The starting design is an 86-residue minibinder that rests against its target mainly through its N-terminal loop and first helix. The target is the ribosomal processing cysteine protease Prp from Mahella.

Target sequence: MISVKFYKAENGSIKGFSIEGHANYGDEGGDIVCAAVSMVAQTTALSLQELLNIPIQLEMDKGNMICFLPDEYGRTQDDAQLLLRAMELGLKNIEQGYKGNIRIIEEGV

Starting design: SPVYDLTSEEGRKEAAEPMARFFEKLAEKTDDPEVKELYRKAAKLLRKLAEREGYALVAMGFIAFVIARAGNPEVMRVLLEYFERL

Computed backbone of the complex, before any changes:
Amino acid sequence: MISVKFYKAENGSIKGFSIEGHANYGDEGGDIVCAAVSMVAQTTALSLQELLNIPIQLEMDKGNMICFLPDEYGRTQDDAQLLLRAMELGLKNIEQGYKGNIRIIEEGV
Amino acid sequence: SPVYDLTSEEGRKEAAEPMARFFEKLAEKTDDPEVKELYRKAAKLLRKLAEREGYALVAMGFIAFVIARAGNPEVMRVLLEYFERL
């Protein structure tokens, strides 16, 4: 099972996300979810970094990904939130089709 | 591993294969020849983009949104038009 956490402030602003867990061995649905999650999450992080020039905190280890935005990053806040909400929307749609393979968790900060 | 390393060509190829196979299976189950071809083009595009550096990560991310929509052919057509120009 793959777990994706979105870290949100009280006002609903997404401060970051983390991804952990693994696909079950021999589970084709798990492999599809792992690939889709990787592509959506890493595209979002790349867009924050390269398109919006936000100095994100990004760590990728075997089996884990962590991405956090800094406390302040100027005029791009609305654009960053749009990208992060699009990521959340996409992953929630994947969750609906693959409930045994992925879980989306909201965490307050 | 829940995350493929998309910064490497090997990692991109590994991530693209399950998604390309997903579209190939959709093509086999689809009777509409236009939609069948659309799914086959998506699978080919995923494998081709996995070999590129530059924008391949962004393009693969947009294709993941089509999978999130259960392979919706109208969304897929729009995305393929964008990425075939890149």
């Amino acid at each position: 099972m793959i777990s994706v956490k979105f870290y949100k402030a009280e006002n609903g602003s997404i401060k970051g996300f983390s991804i952990e867990g693994h696909a079950n061995y021999g589970d084709e649905g798990g492999d599809i979810v792992c690939a889709a999650v990787s592509m959506v999450a890493q595209t979002t992080a790349l867009s924050l970094q390269e398109l919006l020039n936000i100095p994100i905190q990004l760590e990728m280890d075997k089996g884990n990904m962590i991405c956090f935005l800094p406390d302040e990053y100027g005029r791009t806040q609305d654009d960053a939130q749009l990208l992060l909400r699009a990521m959340e929307l996409g992953l929630k749609n994947i969750e609906q089709g693959y409930k045994g393979n992925i879980r989306i968790i909201e965490e307050g900060v | 591993s829940p995350v493929y390393d998309l910064t490497s060509e090997e990692g991109r190829k590994e991530a693209a294969e399950p998604m390309a196979r997903f579209f190939e299976k959709l093509a086999e189950k689809t009777d509409d020849p236009e939609v069948k071809e659309l799914y086959r083009k998506a699978a080919k595009l995923l494998r081709k983009l996995a070999e590129r550096e530059g924008y391949a990560l962004v393009a693969m991310g947009f294709i993941a949104f089509v999978i999130a929509r259960a392979g919706n052919p109208e969304v897929m057509r729009v995305l393929l038009e964008y990425f075939e120009r890149l």

The structures here are all computed, so every effect on binding is a prediction and not a measurement.

In the binder's loop, Pro2 and Val3 lie against Prp's strands, while the backbone of Tyr4 hydrogen-bonds to Prp Ser38 and Gln42, and that of Leu6 to Prp Gln42. From the first helix, Pro18, Met19 and Phe22 cover the target helix between Asp31 and Met39, and Lys25 forms a salt bridge with Prp Glu28. The third helix places Val58 on Prp Thr43. This design is the first baseline, and all mutations are in the binder.

The first design is P2Q+M19G+L57F+I67E. Pro2 touches Prp Ile2, Glu20, Gly21 and Gly63, and Met19 covers Prp Ala35, Ala36 and Met39. Leu57 and Ile67 have no stable target contact. Predicted affinity falls, and no reliable binding arrangement emerges. Glycine removes a hydrophobic contact and may loosen the first helix, though any of the mutations could contribute.

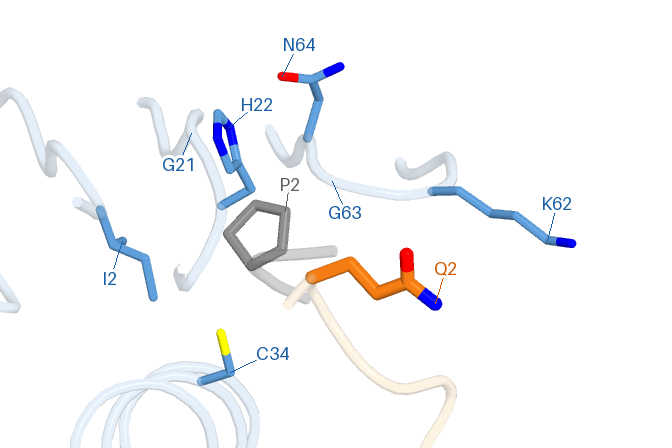
P2Q near Prp Ile2, Gly21 and Gly63, with the old side chain gray, the new one orange and target residues blue. The close-ups each come from a single predicted structure, whose polar contacts are dashed; the text goes by what most predictions agree on, which may be fewer bonds.

In A15M+P18Q+A68M, the replaced Ala15 grazes Prp Ala35 and Met39, Pro18 sits on Prp Asp31 and Ile32, and Ala68 makes no lasting contact. The result is a fall in predicted affinity. The binder's placement is uncertain, so contacts cannot explain the loss.

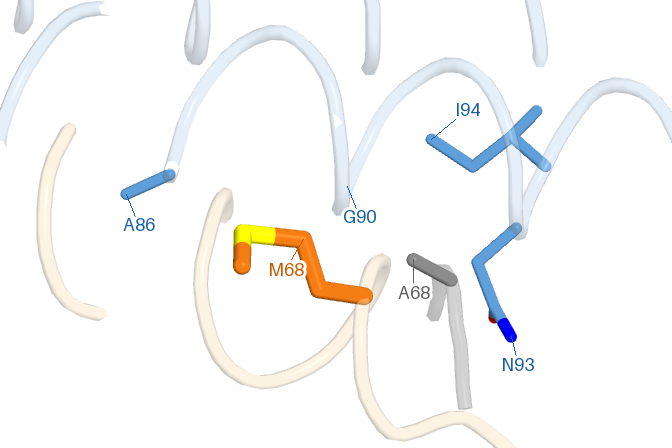
A68M beside Prp Gly90, Asn93 and Ile94.

P2A+V3L+A68F revisits Pro2, beside Prp Gly21 and Gly63, and the unengaged Ala68. It also changes Val3, which lies against Prp Ile19, Ser38, Met60 and Met65. Predicted affinity rises, and this becomes the baseline.

Ala2 makes backbone hydrogen bonds with Prp Gly21 and Gly63, as Ser1 does with Prp Ala23. Leu3 reaches Prp Val37 and bonds to the backbone of Prp Gly63. Phe68 settles among Prp Ile32, Ala36, Ile94 and Tyr98. Alanine has the backbone NH that proline lacks, which may help the loop pair with the target, while the larger side chains probably bury more nonpolar surface. Their shares of the gain cannot be separated.

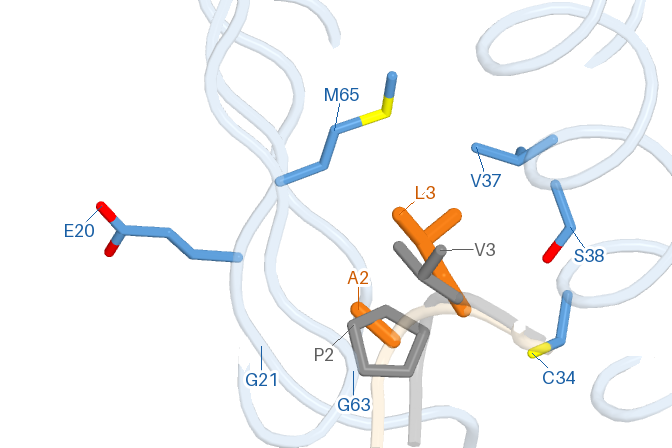
P2A+V3L with Prp Gly21, Val37, Gly63 and Met65.

S1V+A2Q+L3S+Y4S rewrites the tip of the loop. The first three residues make the backbone bonds just described, and Tyr4 rests on Prp Cys34 and Ala35. Predicted affinity falls sharply, with no dependable model of the complex. Serine is probably too small and polar to replace the packing of leucine or tyrosine.

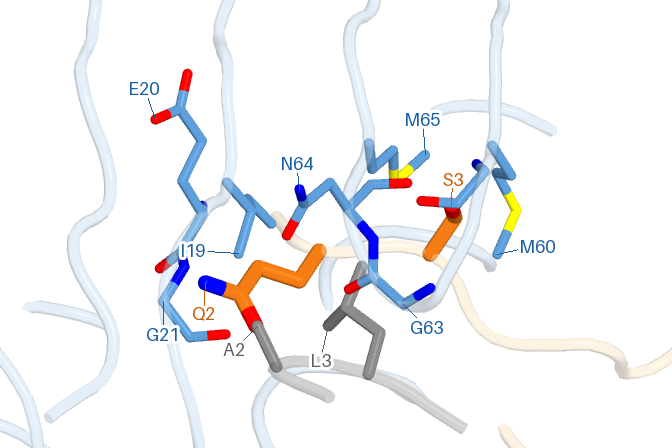
L3S+A2Q overlaid on the baseline pose, near Prp Ile19, Gly21 and Met65.

Next comes A2V+L3N+M60W. Ala2 lies by Prp Gly21, Leu3 sits among Prp Ile19, Val37 and Met65, and binder Met60 touches Prp Met39. A large fall in predicted affinity follows, and the binder has no clear position. Asparagine is close to leucine in size, so its polarity in a greasy pocket is one plausible cause.

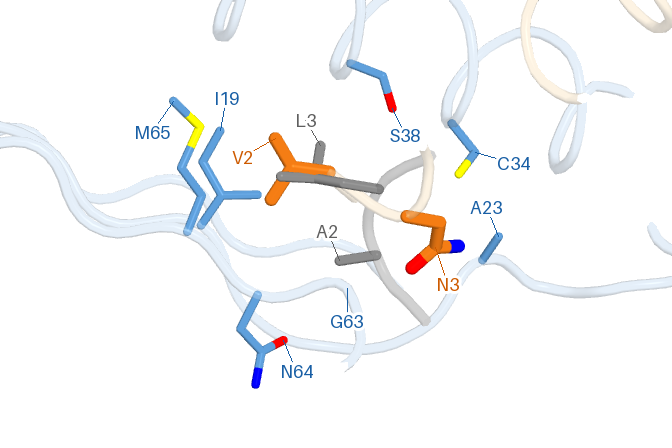
A2V+L3N overlaid on the baseline pose, near Prp Ile19, Gly63 and Met65.

A2P+L3S+F65R+F68A alters the same loop pair along with Phe65, which lies on Prp Gly90, and Phe68, in the patch around Prp Ile94. Predicted affinity falls steeply. No trustworthy pose is available, but the design likely gives up hydrophobic packing at two separate sites, as well as the backbone NH at position 2.

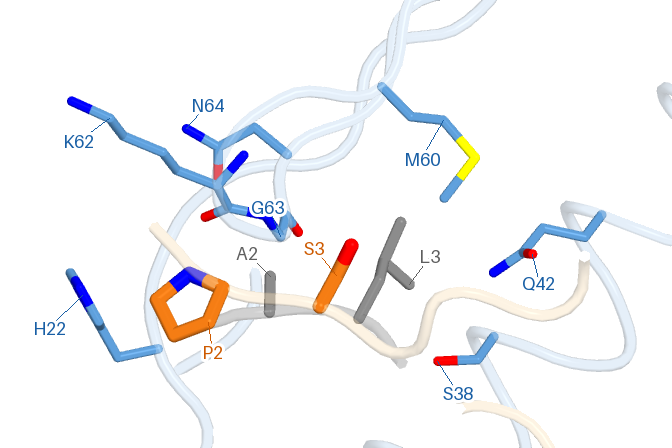
A2P+L3S overlaid on the baseline pose, near Prp Ser38, Met60 and Gly63.

With P18I+A64V+F65N, the changes are all helical. Pro18 touches Prp Asp31 and Ile32, Ala64 touches Prp Ala36 and Met39, and Phe65 covers Prp Gly90. Here predicted affinity rises, and all three mutations are carried forward.

Ile18 extends to Prp Ala35, and both Val64 and Asn65 reach Prp Val40. Asn65 also hydrogen-bonds to the backbone of Prp Ala86. Binder Gly61 and Phe62 now engage Prp Thr43, although Ser1 loses its bond to Prp Ala23. More bulk at 64 and less at 65 may let the third helix seat more snugly.

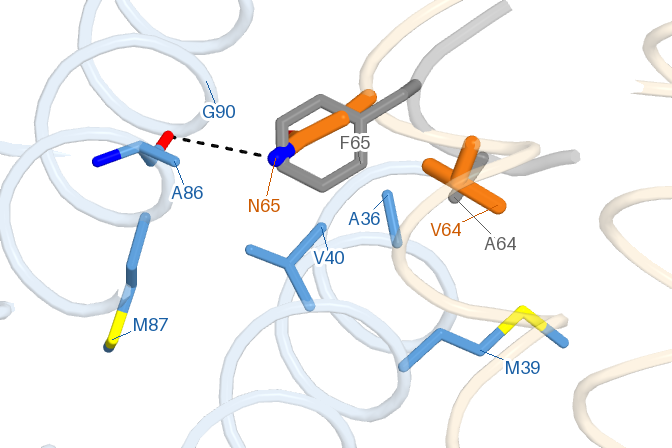
F65N+A64V with Prp Ala36, Met39, Val40 and Ala86.

S1W+D5W+M19Y introduces three aromatic rings. Ser1 touches Prp Gly63, Asp5 skims Prp Gln42 and Met60, and Met19 lies over Prp Ala35, Ala36 and Met39. Predicted affinity falls far below the baseline, and the docking is unresolved. A rigid tyrosine may not fit where methionine can bend, though the tryptophans could also be responsible.

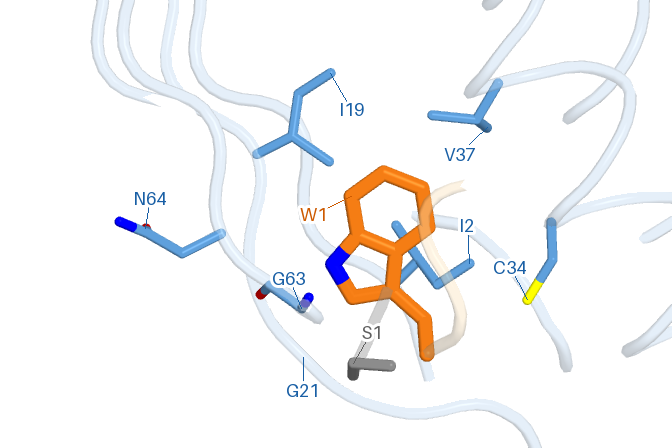
S1W near Prp Ile2, Gly21 and Gly63.

A2M+G54A+V64A changes Ala2, bonded to Prp Gly21 and Gly63; Gly54, just within reach of Prp Leu46; and Val64, on Prp Ala36, Met39 and Val40. The fall in predicted affinity is large. Met2 touches Prp His22 and Cys34, but the backbone bonds of positions 2 and 3 disappear, and Ala64 only brushes Prp Met39. The long methionine may displace the loop, while alanine leaves the helix interface underfilled.

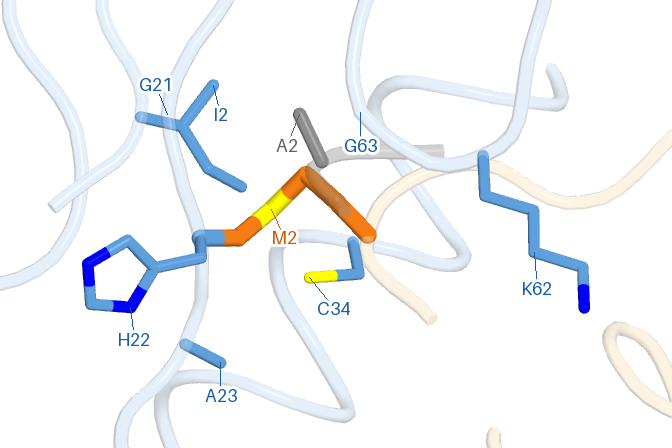
A2M with Prp Ile2, Gly21, His22 and Cys34.

In A2S+L3S+M19E+G61A, the mutations replace Ala2 and Leu3 against Prp's strands, Met19 on the target helix, and Gly61, whose backbone bonds to Prp Thr43. Predicted affinity falls heavily, leaving no convincing complex. Burying a polar serine and a charged glutamate against nonpolar surfaces is likely to be costly.

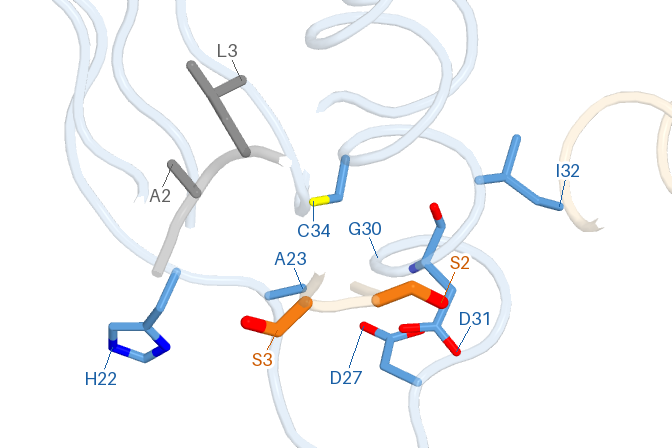
L3S+A2S overlaid on the baseline pose, near Prp His22, Ala23 and Cys34.

The next design is S1D+L57F+V58I+A70G. Ser1 touches Prp Gly63, Leu57 and Val58 both contact Prp Leu46 and bond through their backbones to Prp Thr43, and Ala70 has no regular partner. Predicted affinity rises sharply, making this the baseline.

Asp1 lies against Prp Lys62, where opposite charges may help. Phe57 and Ile58 stay on Prp Leu46 and are joined by Tyr55, suggesting a fuller hydrophobic cover. Met19 gains Prp Ile32, while Ala2 loses its bond to Prp Gly63. Gly70 makes no contact that would explain a gain. L57F also appears in the first design, where predicted affinity falls, so a group's outcome says little about any one member.

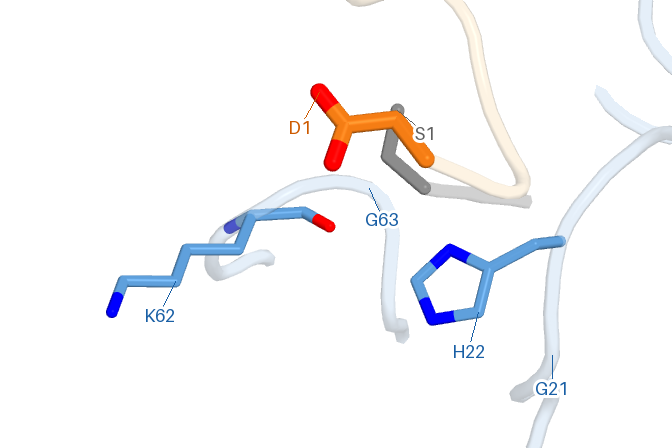
S1D beside Prp Lys62 and Gly63.

Y4Q+A15S+M60K acts along the target helix, where Tyr4 covers Prp Cys34 and Ala35, Ala15 touches Prp Ala35, and binder Met60 meets Prp Met39. Predicted affinity falls a long way, and the binder cannot be placed with confidence. All three replacements are more polar, which probably suits this surface poorly.

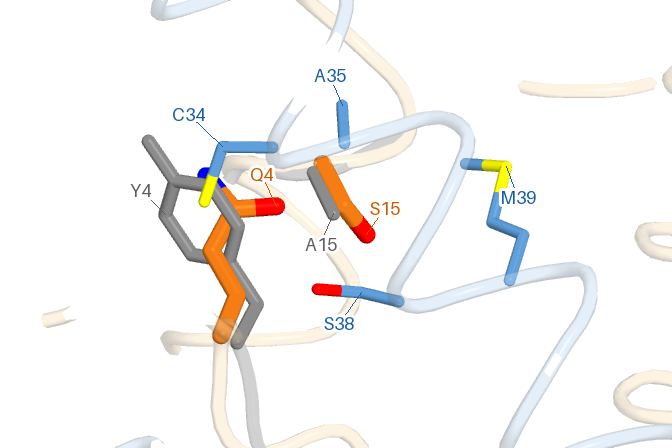
Y4Q+A15S with Prp Cys34, Ala35, Ser38 and Met39.

D1E+F22V+F57L changes Asp1 on Prp Lys62, Phe22 on Prp Ile32 and Tyr98, and Phe57 on Prp Leu46. This brings a steep fall in predicted affinity. Glu1 and Leu57 keep those partners, but Val22 no longer reaches Prp Tyr98. Met19 also leaves Prp Ile32, and Tyr55 leaves Prp Leu46 and Glu50. The two rings may support their neighbors' packing as well as their own.

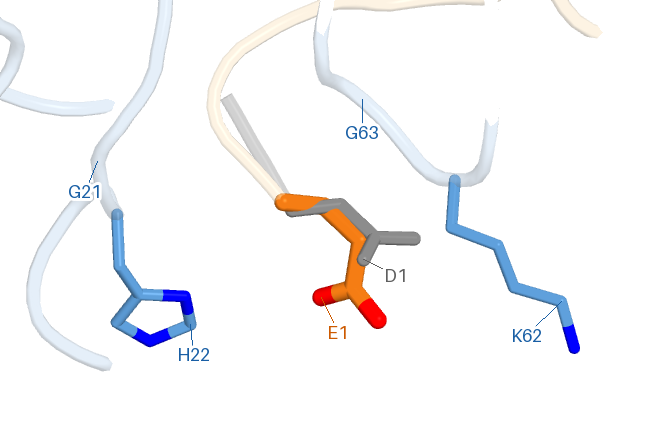
D1E beside Prp Lys62 and Gly63.

In F57H+I58Y+F68Y, the outgoing Phe57 and Ile58 cover Prp Leu46, and Phe68 contacts Prp Ala36, Ile94 and Tyr98. Predicted affinity falls sharply. His57 loses steady contact, Tyr58 keeps isoleucine's partners, and Tyr68 trades Prp Ala36 for Asn93. The added polar groups at 57 and 68 may resist burial.

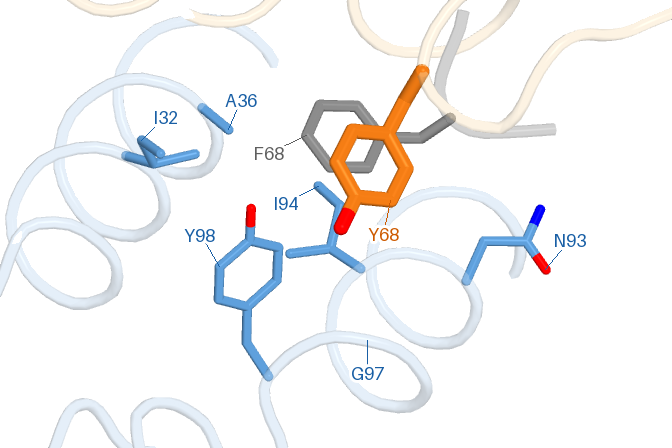
F68Y among Prp Ala36, Asn93, Ile94 and Tyr98.

M19I+I58V+V64A+F68A replaces Met19, Val64 and Phe68, which converge on Prp Ala36, and Ile58, on Prp Thr43 and Leu46. Against the baseline, predicted affinity falls greatly. None of the new residues reaches Prp Ala36, Ala64 loses Prp Val40, and Val58 makes only glancing contact. Being hydrophobic seems insufficient without the size and shape to fill the space.

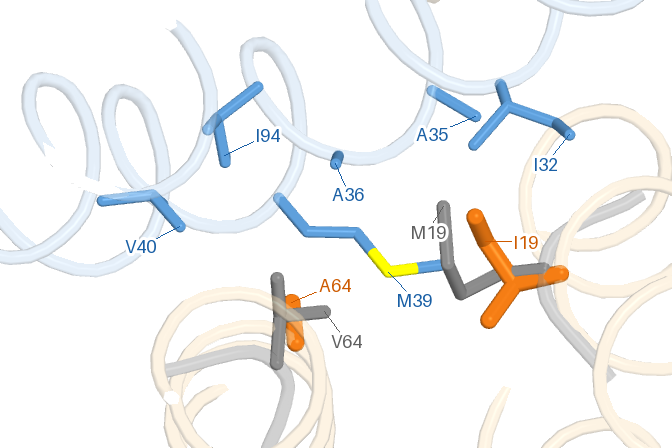
M19I+V64A with Prp Ala35, Ala36, Met39 and Val40.

A2P+A15V+F57W+M60K changes Ala2, bonded to Prp Gly21, along with Ala15, Phe57 and Met60, which touch Prp Ala35, Leu46 and Met39 respectively. Predicted affinity falls by a wide margin. Val15 adds contact with Prp Met39, but Pro2 lacks the backbone bond, and neither Trp57 nor Lys60 holds on to the target. These losses probably outweigh the added packing.

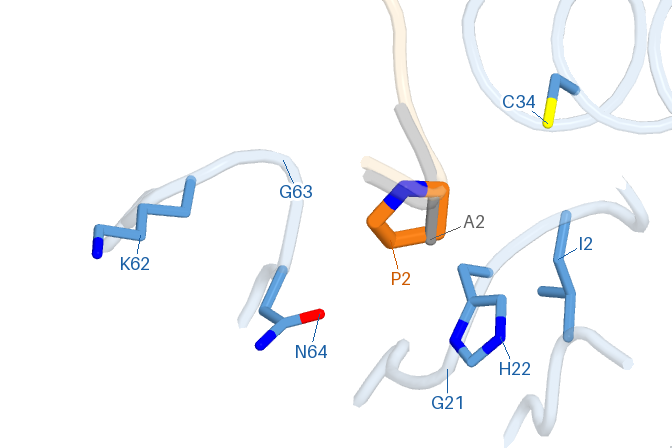
A2P near Prp Ile2, Gly21, Gly63 and Asn64.

The best design overall combines P2A+V3L+A68F, P18I+A64V+F65N and S1D+L57F+V58I+A70G, and its predicted affinity is far above that of the start.

Final design: DALYDLTSEEGRKEAAEIMARFFEKLAEKTDDPEVKELYRKAAKLLRKLAEREGYAFIAMGFIVNVIFRGGNPEVMRVLLEYFERL

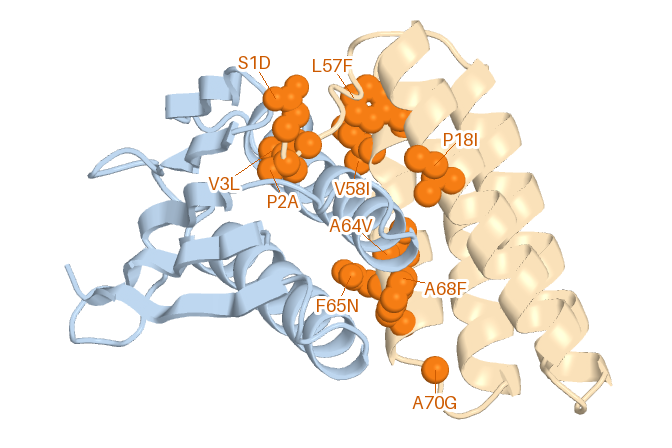
The final complex, with Prp pale blue, the binder pale orange and side chains that differ from the start as orange spheres.

Against Prp, the predictions favor a binder that joins a hydrogen-bonded loop to closely fitted helices, although no mutation is tested alone. In the loop, they favor Asp1 beside Prp Lys62, a small Ala2 whose backbone can pair with Prp Gly21, Leu3 in the pocket of Prp Ile19, Val37 and Met65, and Tyr4 over Prp Cys34 and Ala35.

On the helices, they favor nonpolar Ile18, Met19, Met60 and Val64 along the target stretch from Ile32 to Val40, with the compact Asn65 alongside. The rings of Phe22 and Phe68 reach Prp Tyr98, while Phe57 and Ile58 cover Prp Leu46. The computed results argue against proline or a long side chain at position 2, polar or charged replacements at 3, 4, 19, 57 and 60, smaller side chains at 22, 64 and 68, and an added hydroxyl at 68.